# Minibinder substitutions against a Luteibacter universal stress protein

The target is a universal stress protein from Luteibacter.

Target sequence: MFHHLLVATGSHPRSFRAVCAGLRLAWCTGIPVTILFVVDVSPSGGPASQGSSRDAIAAGERLFARARRIAASLRIGCTCRYGFGSDADSVIAEAMATQDCDLLVLPPPPITKPAAREAGCDV

Starting minibinder sequence: MSKYKIRSVDGLPRIEREGVEQEYYIYVFAKDEKGKARPFTTDKLRKKAEKRAKELIKILEKMD

Every structure and outcome described here is computed, and none rests on a binding measurement.

## The binder's helix and third strand

The first mutant of the binder is Q22E+L56K. Loop residue Q22 grazes target R14 and P108, while helix residue L56 rests against target F2, L25 and L103. The predicted loss is large, so the starting design remains the running best. E22 makes a backbone hydrogen bond with target R14, but K56 keeps only L103, and binder I26 loses target L25. A charge probably fits poorly among these hydrophobic side chains.

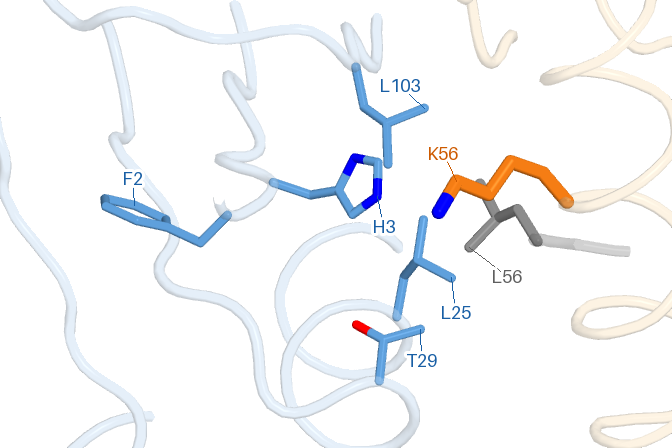
L56K is shown near target F2, L25 and L103, with the old side chain gray, the new one orange and target residues blue. Only one of the repeated predictions is pictured each time, with dashes for its possible hydrogen bonds; the discussion ignores those that don't recur across predictions.

Y27R+L56H changes the same leucine together with Y27, a strand residue that pairs its backbone with target L104 and lies against L104 and L106. This mutant also ranks far lower. Both new residues keep their predecessors' partners, although binder E21 loses its salt bridge to target R14 and I26 again leaves target L25. Polar groups may be costly on these greasy surfaces even when contact persists.

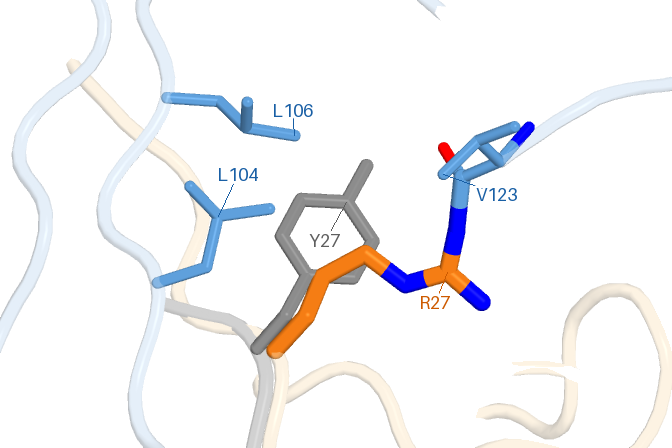
Y27R is shown with target L104, L106 and V123.

I26V+L56I alters two residues that meet target L25, one from the strand and one from the helix. It ranks higher and becomes the running best. V26 touches the target only lightly, and I56 retains F2, L25 and L103. Binder V28 now reaches target F2, M63 reaches L25, and I59 shifts from T29 to C28. The pair may let strand and helix settle more snugly, though neither substitution can be credited alone.

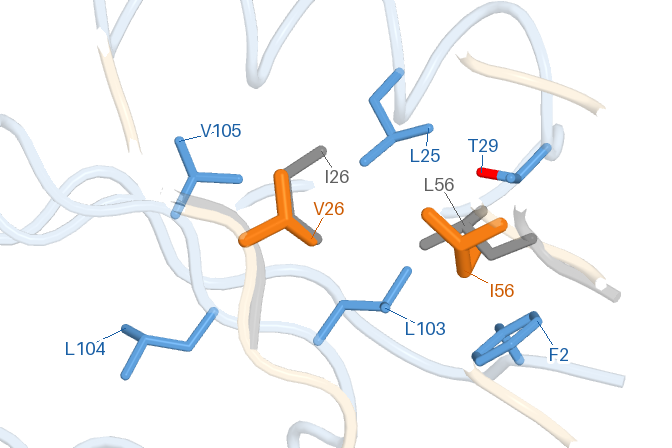
L56I and I26V are shown among target F2, L25, L103 and V105.

Y27E+K36R replaces the tyrosine over target L104 and L106, and a loop lysine that brushes target D100. The combination is expected to hurt. E27 preserves the backbone pairing and both leucine contacts, while R36 finds no lasting partner. A carboxylate is plausibly a poorer cover for leucines than an aromatic ring.

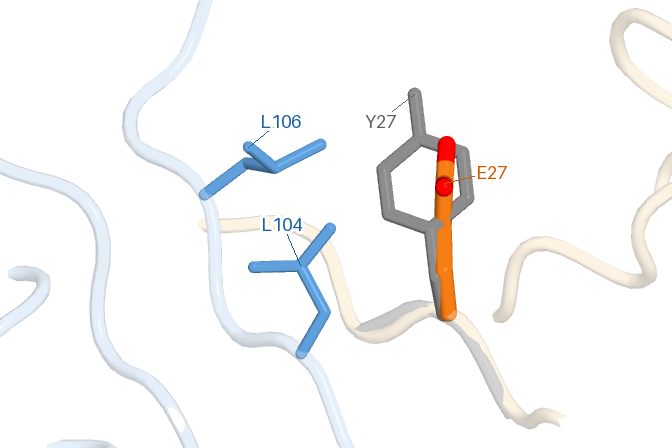
Y27E is shown beside target L104 and L106.

In K31N+I56K, the loop lysine being replaced skims target H3, D100 and D102, and the isoleucine contacts F2, L25 and L103. A much weaker binder is expected. N31 makes only slight contact with target M1 and D102, and K56 again holds just L103, although binder K36 gains a salt bridge to D100. The recurrence suggests that lysine cannot stand in for a hydrophobic residue at 56.

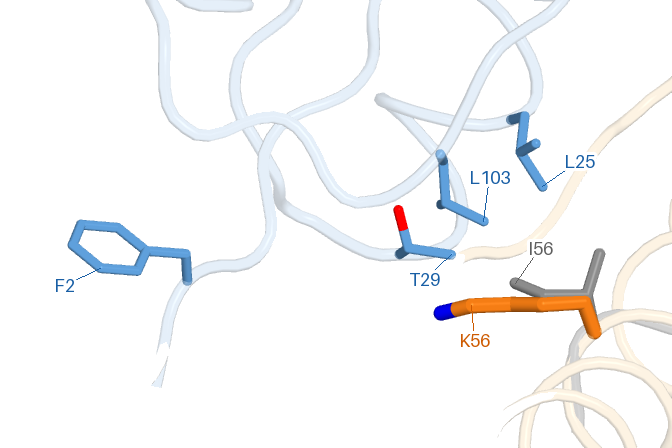
I56K is shown with target F2, L25, T29 and L103.

V26A+I59L shortens the valine lying loosely by target L25 and L103 to V105, and reshapes a helix residue that contacts target L25 and C28. It is predicted to be severely damaging. A26 only grazes L104 and V105, L59 trades L25 for T29, and binder M63 also loses L25. Binder L60 picks up that leucine, but the packing around it is probably poorer overall.

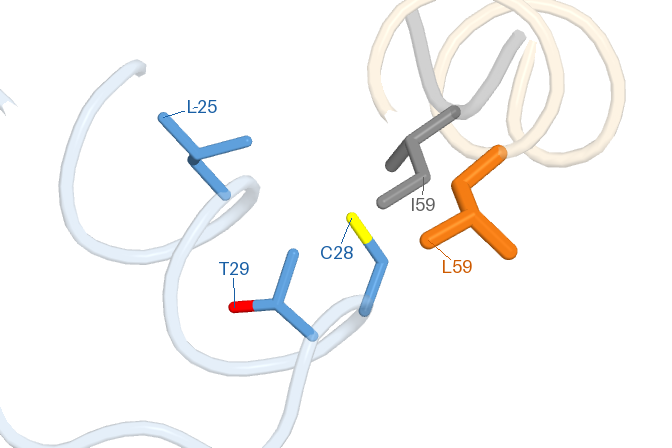
I59L is shown against target L25, C28 and T29.

## The charged flanks and hydrophobic centre

E21L+R52Q removes two charges. Loop residue E21 forms a salt bridge with target R14, while helix residue R52 forms one with D102, hydrogen-bonds to the M1 backbone and leans on F2. The mutant ranks lower. L21 scarcely reaches R14, and Q52 keeps only F2. The missing polar interactions are the likely cause, with each position's share unknown.

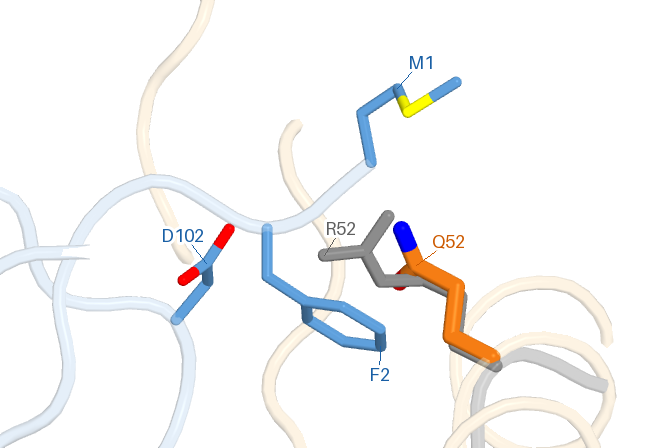
R52Q is shown near target M1, F2 and D102.

V26Y+K31F+R52V+I59V changes the valine near target L25, the lysine near D100, the arginine bridging to D102 and the isoleucine on L25 and C28. The outcome is a large predicted loss. The binder cannot be placed reliably on the target, so no new contacts can be read. Crowding at 26 and the removal of positive charge near the aspartates are both possible reasons.

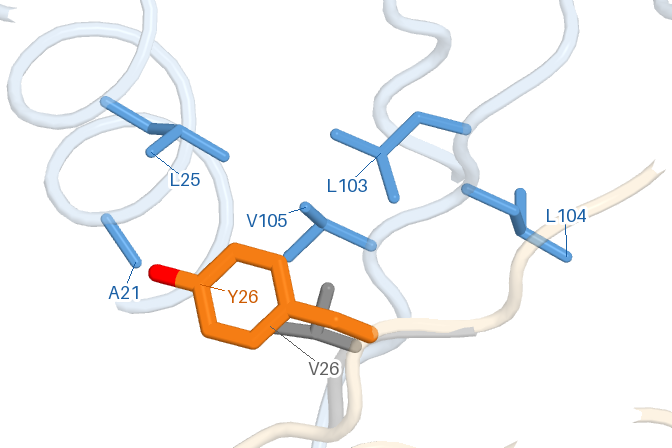
V26Y is shown with target A21, L25, L103 and V105.

Y24K+I56L replaces a loop tyrosine that covers target A18, A21 and V105, and restores the original leucine at the site facing F2, L25 and L103. It ranks far below the running best. K24 has no stable contact, L56 keeps only F2, and binder V28 loses F2. Leucine reached the whole site in the starting design, so losing the ring at 24 may loosen the interface more widely, although the reversion could also contribute.

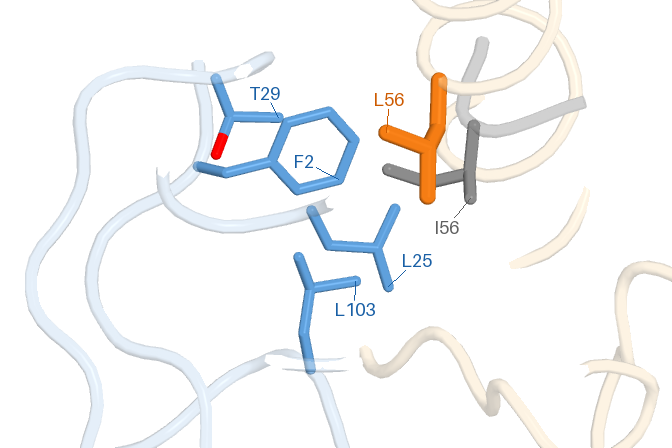
I56L is shown among target F2, L25, T29 and L103.

Y25V+V26F+Y27M+I56M rewrites the middle of the strand and the neighbouring helix position. Y25 pairs with target L106 and lies on P108 and P109, V26 sits lightly by L25, Y27 covers L104 and L106, and I56 meets F2, L25 and L103. These substitutions are expected to hurt greatly. Backbone pairing survives, and both methionines keep the old partners, but V25 loses the prolines. F26 presses on target L25 and V105, while binder Y24 loses V105 and V28 loses L103, suggesting that the added bulk displaces its neighbours.

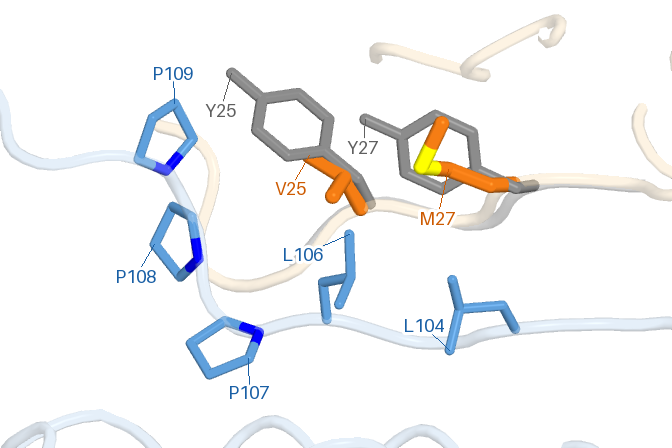
Y25V and Y27M are shown along target L104, L106, P108 and P109.

## The end of the strand and the following loop

F29K+K36H targets two loop residues. F29 pairs its backbone with target D102 and contacts M96, D102 and L104, whereas K36 just brushes D100. The result is a predicted loss. K29 keeps the backbone bond and M96 but loses L104, H36 has no steady partner, and binder A37 leaves D102. A flexible, charged chain probably covers target M96 less well than a ring.

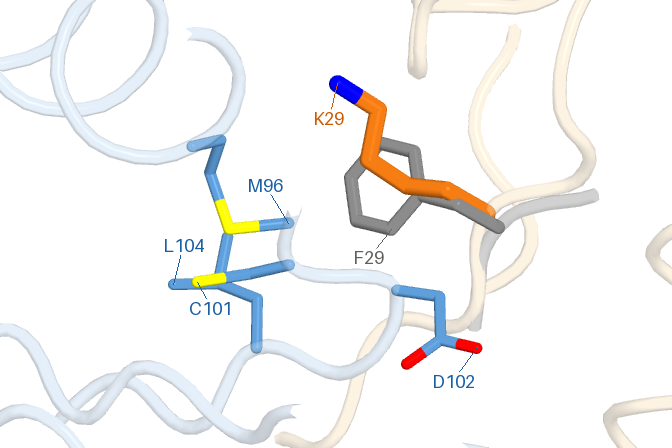
F29K is shown with target M96, D102 and L104.

V28L+I56M lengthens two side chains that share target F2 and L103. The mutant ranks much lower. M56 keeps its predecessor's partners, but L28 makes only glancing contacts despite its greater size. Binder E55 gains target M1 and F2, and I59 slips from C28 to T29. This rearrangement suggests that the site prefers compact, β-branched residues.

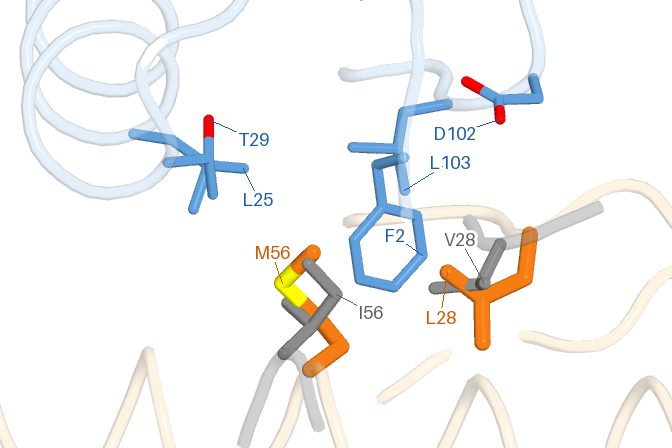
I56M and V28L are shown among target F2, L25, D102 and L103.

F29W+E55M enlarges the ring beside target M96, D102 and L104, and replaces a helix glutamate in slight contact with target F2. A weaker binder is expected. W29 reaches A93 but leaves L104, M55 settles against F2, and binder A37 loses D102. The indole may be too bulky, though the contacts do not clearly explain the outcome.

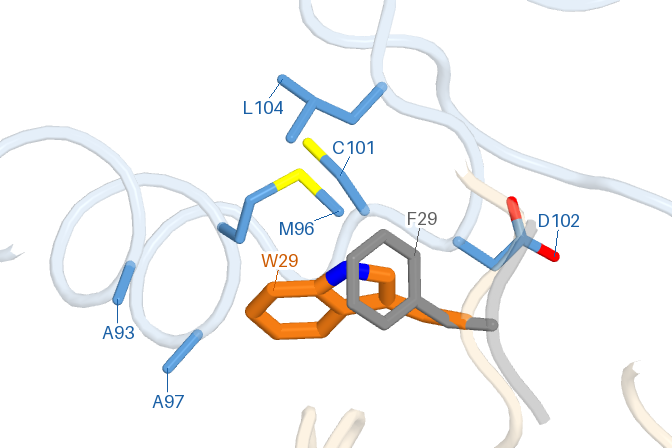
F29W is shown near target A93, M96, D102 and L104.

E21D+V28K shortens the glutamate bridging to target R14 and puts a charge in place of the valine on target F2 and L103. It is predicted to be highly damaging. No dependable binding arrangement emerges. Burying lysine in the hydrophobic centre is the likelier problem, although aspartate may also fall short of R14.

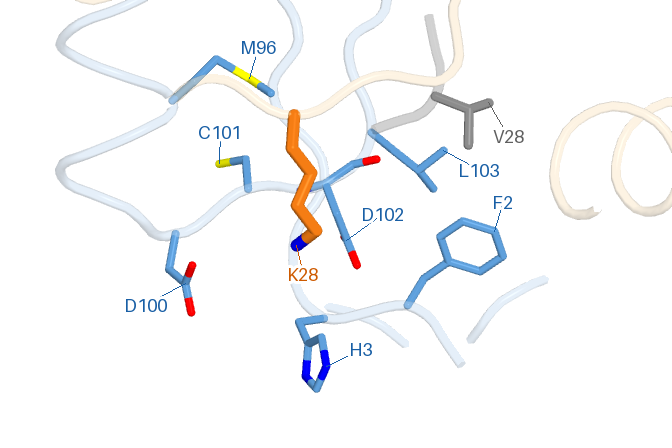
V28K, laid onto the earlier design's pose, is shown near target F2, D102 and L103.

F29Y+K31R adds a hydroxyl to the ring beside target M96, D102 and L104, and exchanges the lysine that skims H3, D100 and D102. The pair is predicted to be advantageous and becomes the running best. Y29 keeps M96 and the backbone bond to D102 but gives up L104, so that contact appears dispensable. R31 forms salt bridges with both aspartates and hydrogen bonds to H3 and the D100 backbone. Its guanidinium group, able to donate in several directions, plausibly explains the gain, though it is not tested alone.

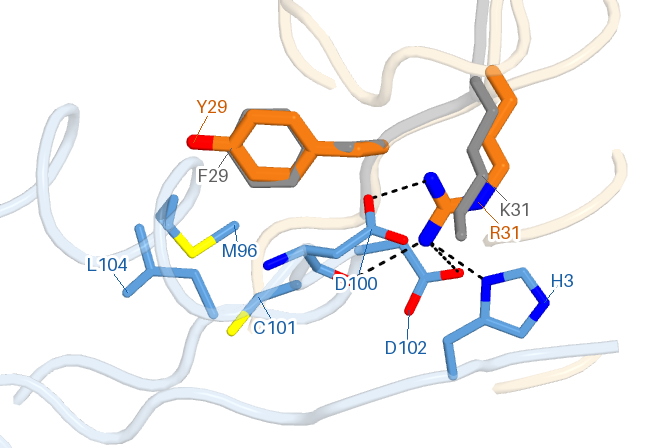
F29Y and K31R are shown with target H3, M96, D100 and D102.

## The margins of the interface

L12V+Y24F+E50I+R52K includes two residues without steady target contact, L12 in the second strand and E50 in the helix. Y24 covers target A18, A21 and V105, and R52 engages M1, F2 and D102. This mutant ranks higher, and all four substitutions pass into the running best. F24 and K52 keep the same interactions, while V12 and I50 remain unengaged, so the contacts do not explain the gain. Phenylalanine may suit its nonpolar patch better, or the binder's own fold may benefit.

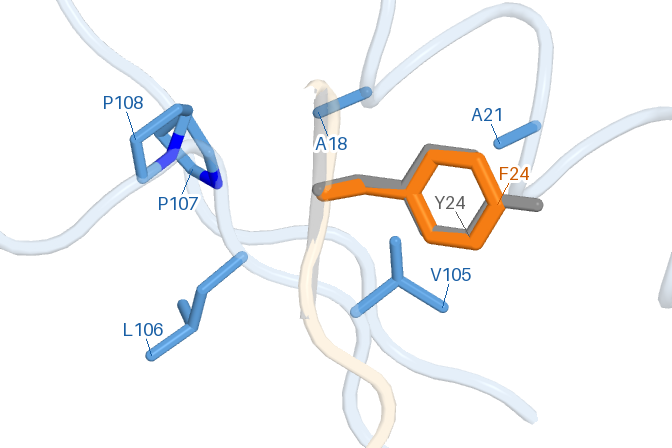
Y24F is shown over target A18, A21 and V105.

F40A+E55A truncates a loop phenylalanine with no lasting target contact and the glutamate that grazes target M1 and F2. The change is predicted to be tolerated, ranking about level, and is not carried forward. Neither alanine holds a target contact, suggesting that the original side chains add little to the interface.

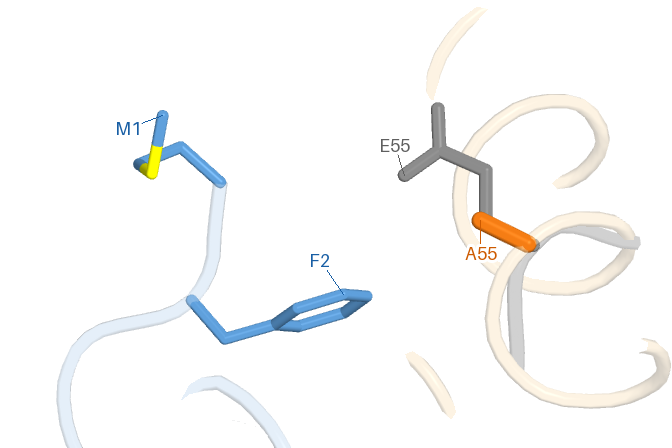
E55A is shown near target M1 and F2.

Y29R+M63Y replaces the ring on target M96 and D102, and a methionine at the helix end that contacts target R24, L25 and C28 and makes a backbone hydrogen bond with R24. It ranks lower. R29 keeps M96 and the backbone pairing but no longer lies against D102. Y63 retains C28 and gains W27 while losing R24 and L25. The rigid ring may follow this surface less well than methionine, and a charge at 29 may again be unsuitable.

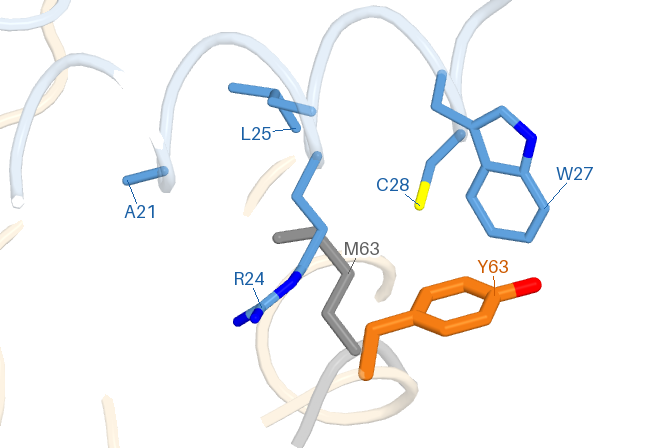
M63Y is shown beside target R24, L25, W27 and C28.

## The final design and the target's preferences

The overall best design carries L12V+Y24F+I26V+F29Y+K31R+E50I+R52K+L56I. It ranks far above the start, and its interface is predicted with confidence.

Final minibinder sequence: MSKYKIRSVDGVPRIEREGVEQEFYVYVYARDEKGKARPFTTDKLRKKAIKKAKEIIKILEKMD

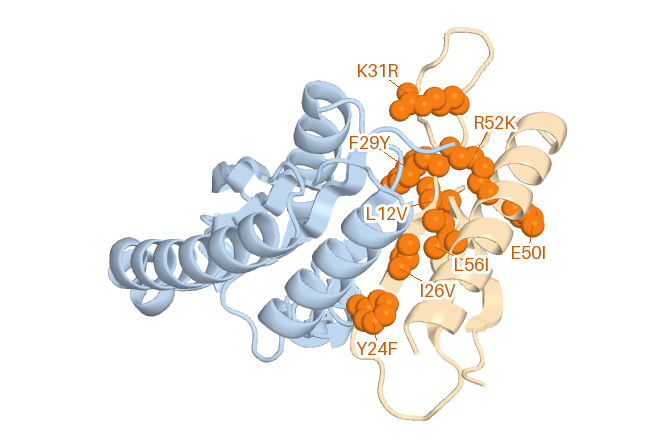
The final complex is shown with the target pale blue, the binder pale orange and side chains that differ from the start as orange spheres.

The predictions favor a binder whose residues 25, 27 and 29 pair through their backbones with target L106, L104 and D102. Aromatic side chains suit this stretch, with F24 over target A18, A21 and V105, Y25 on P108 and P109, Y27 on L104 and L106, and Y29 by M96. The hydrophobic surface formed by target F2, L25, C28 and L103 favors compact, branched residues, namely binder V26, V28, I56 and I59, with a flexible M63 at its edge.

Charge is favored on the flanks, where binder E21 and E23 meet target R14 and R17, R31 meets D100 and D102, and K52 meets D102. The predictions argue against charged residues at binder positions 24, 27, 28, 29 and 56, extra bulk at 26, 28 and 56, and removal of the flanking salt bridges. Because every mutant combines substitutions, each preference for a single position remains an inference.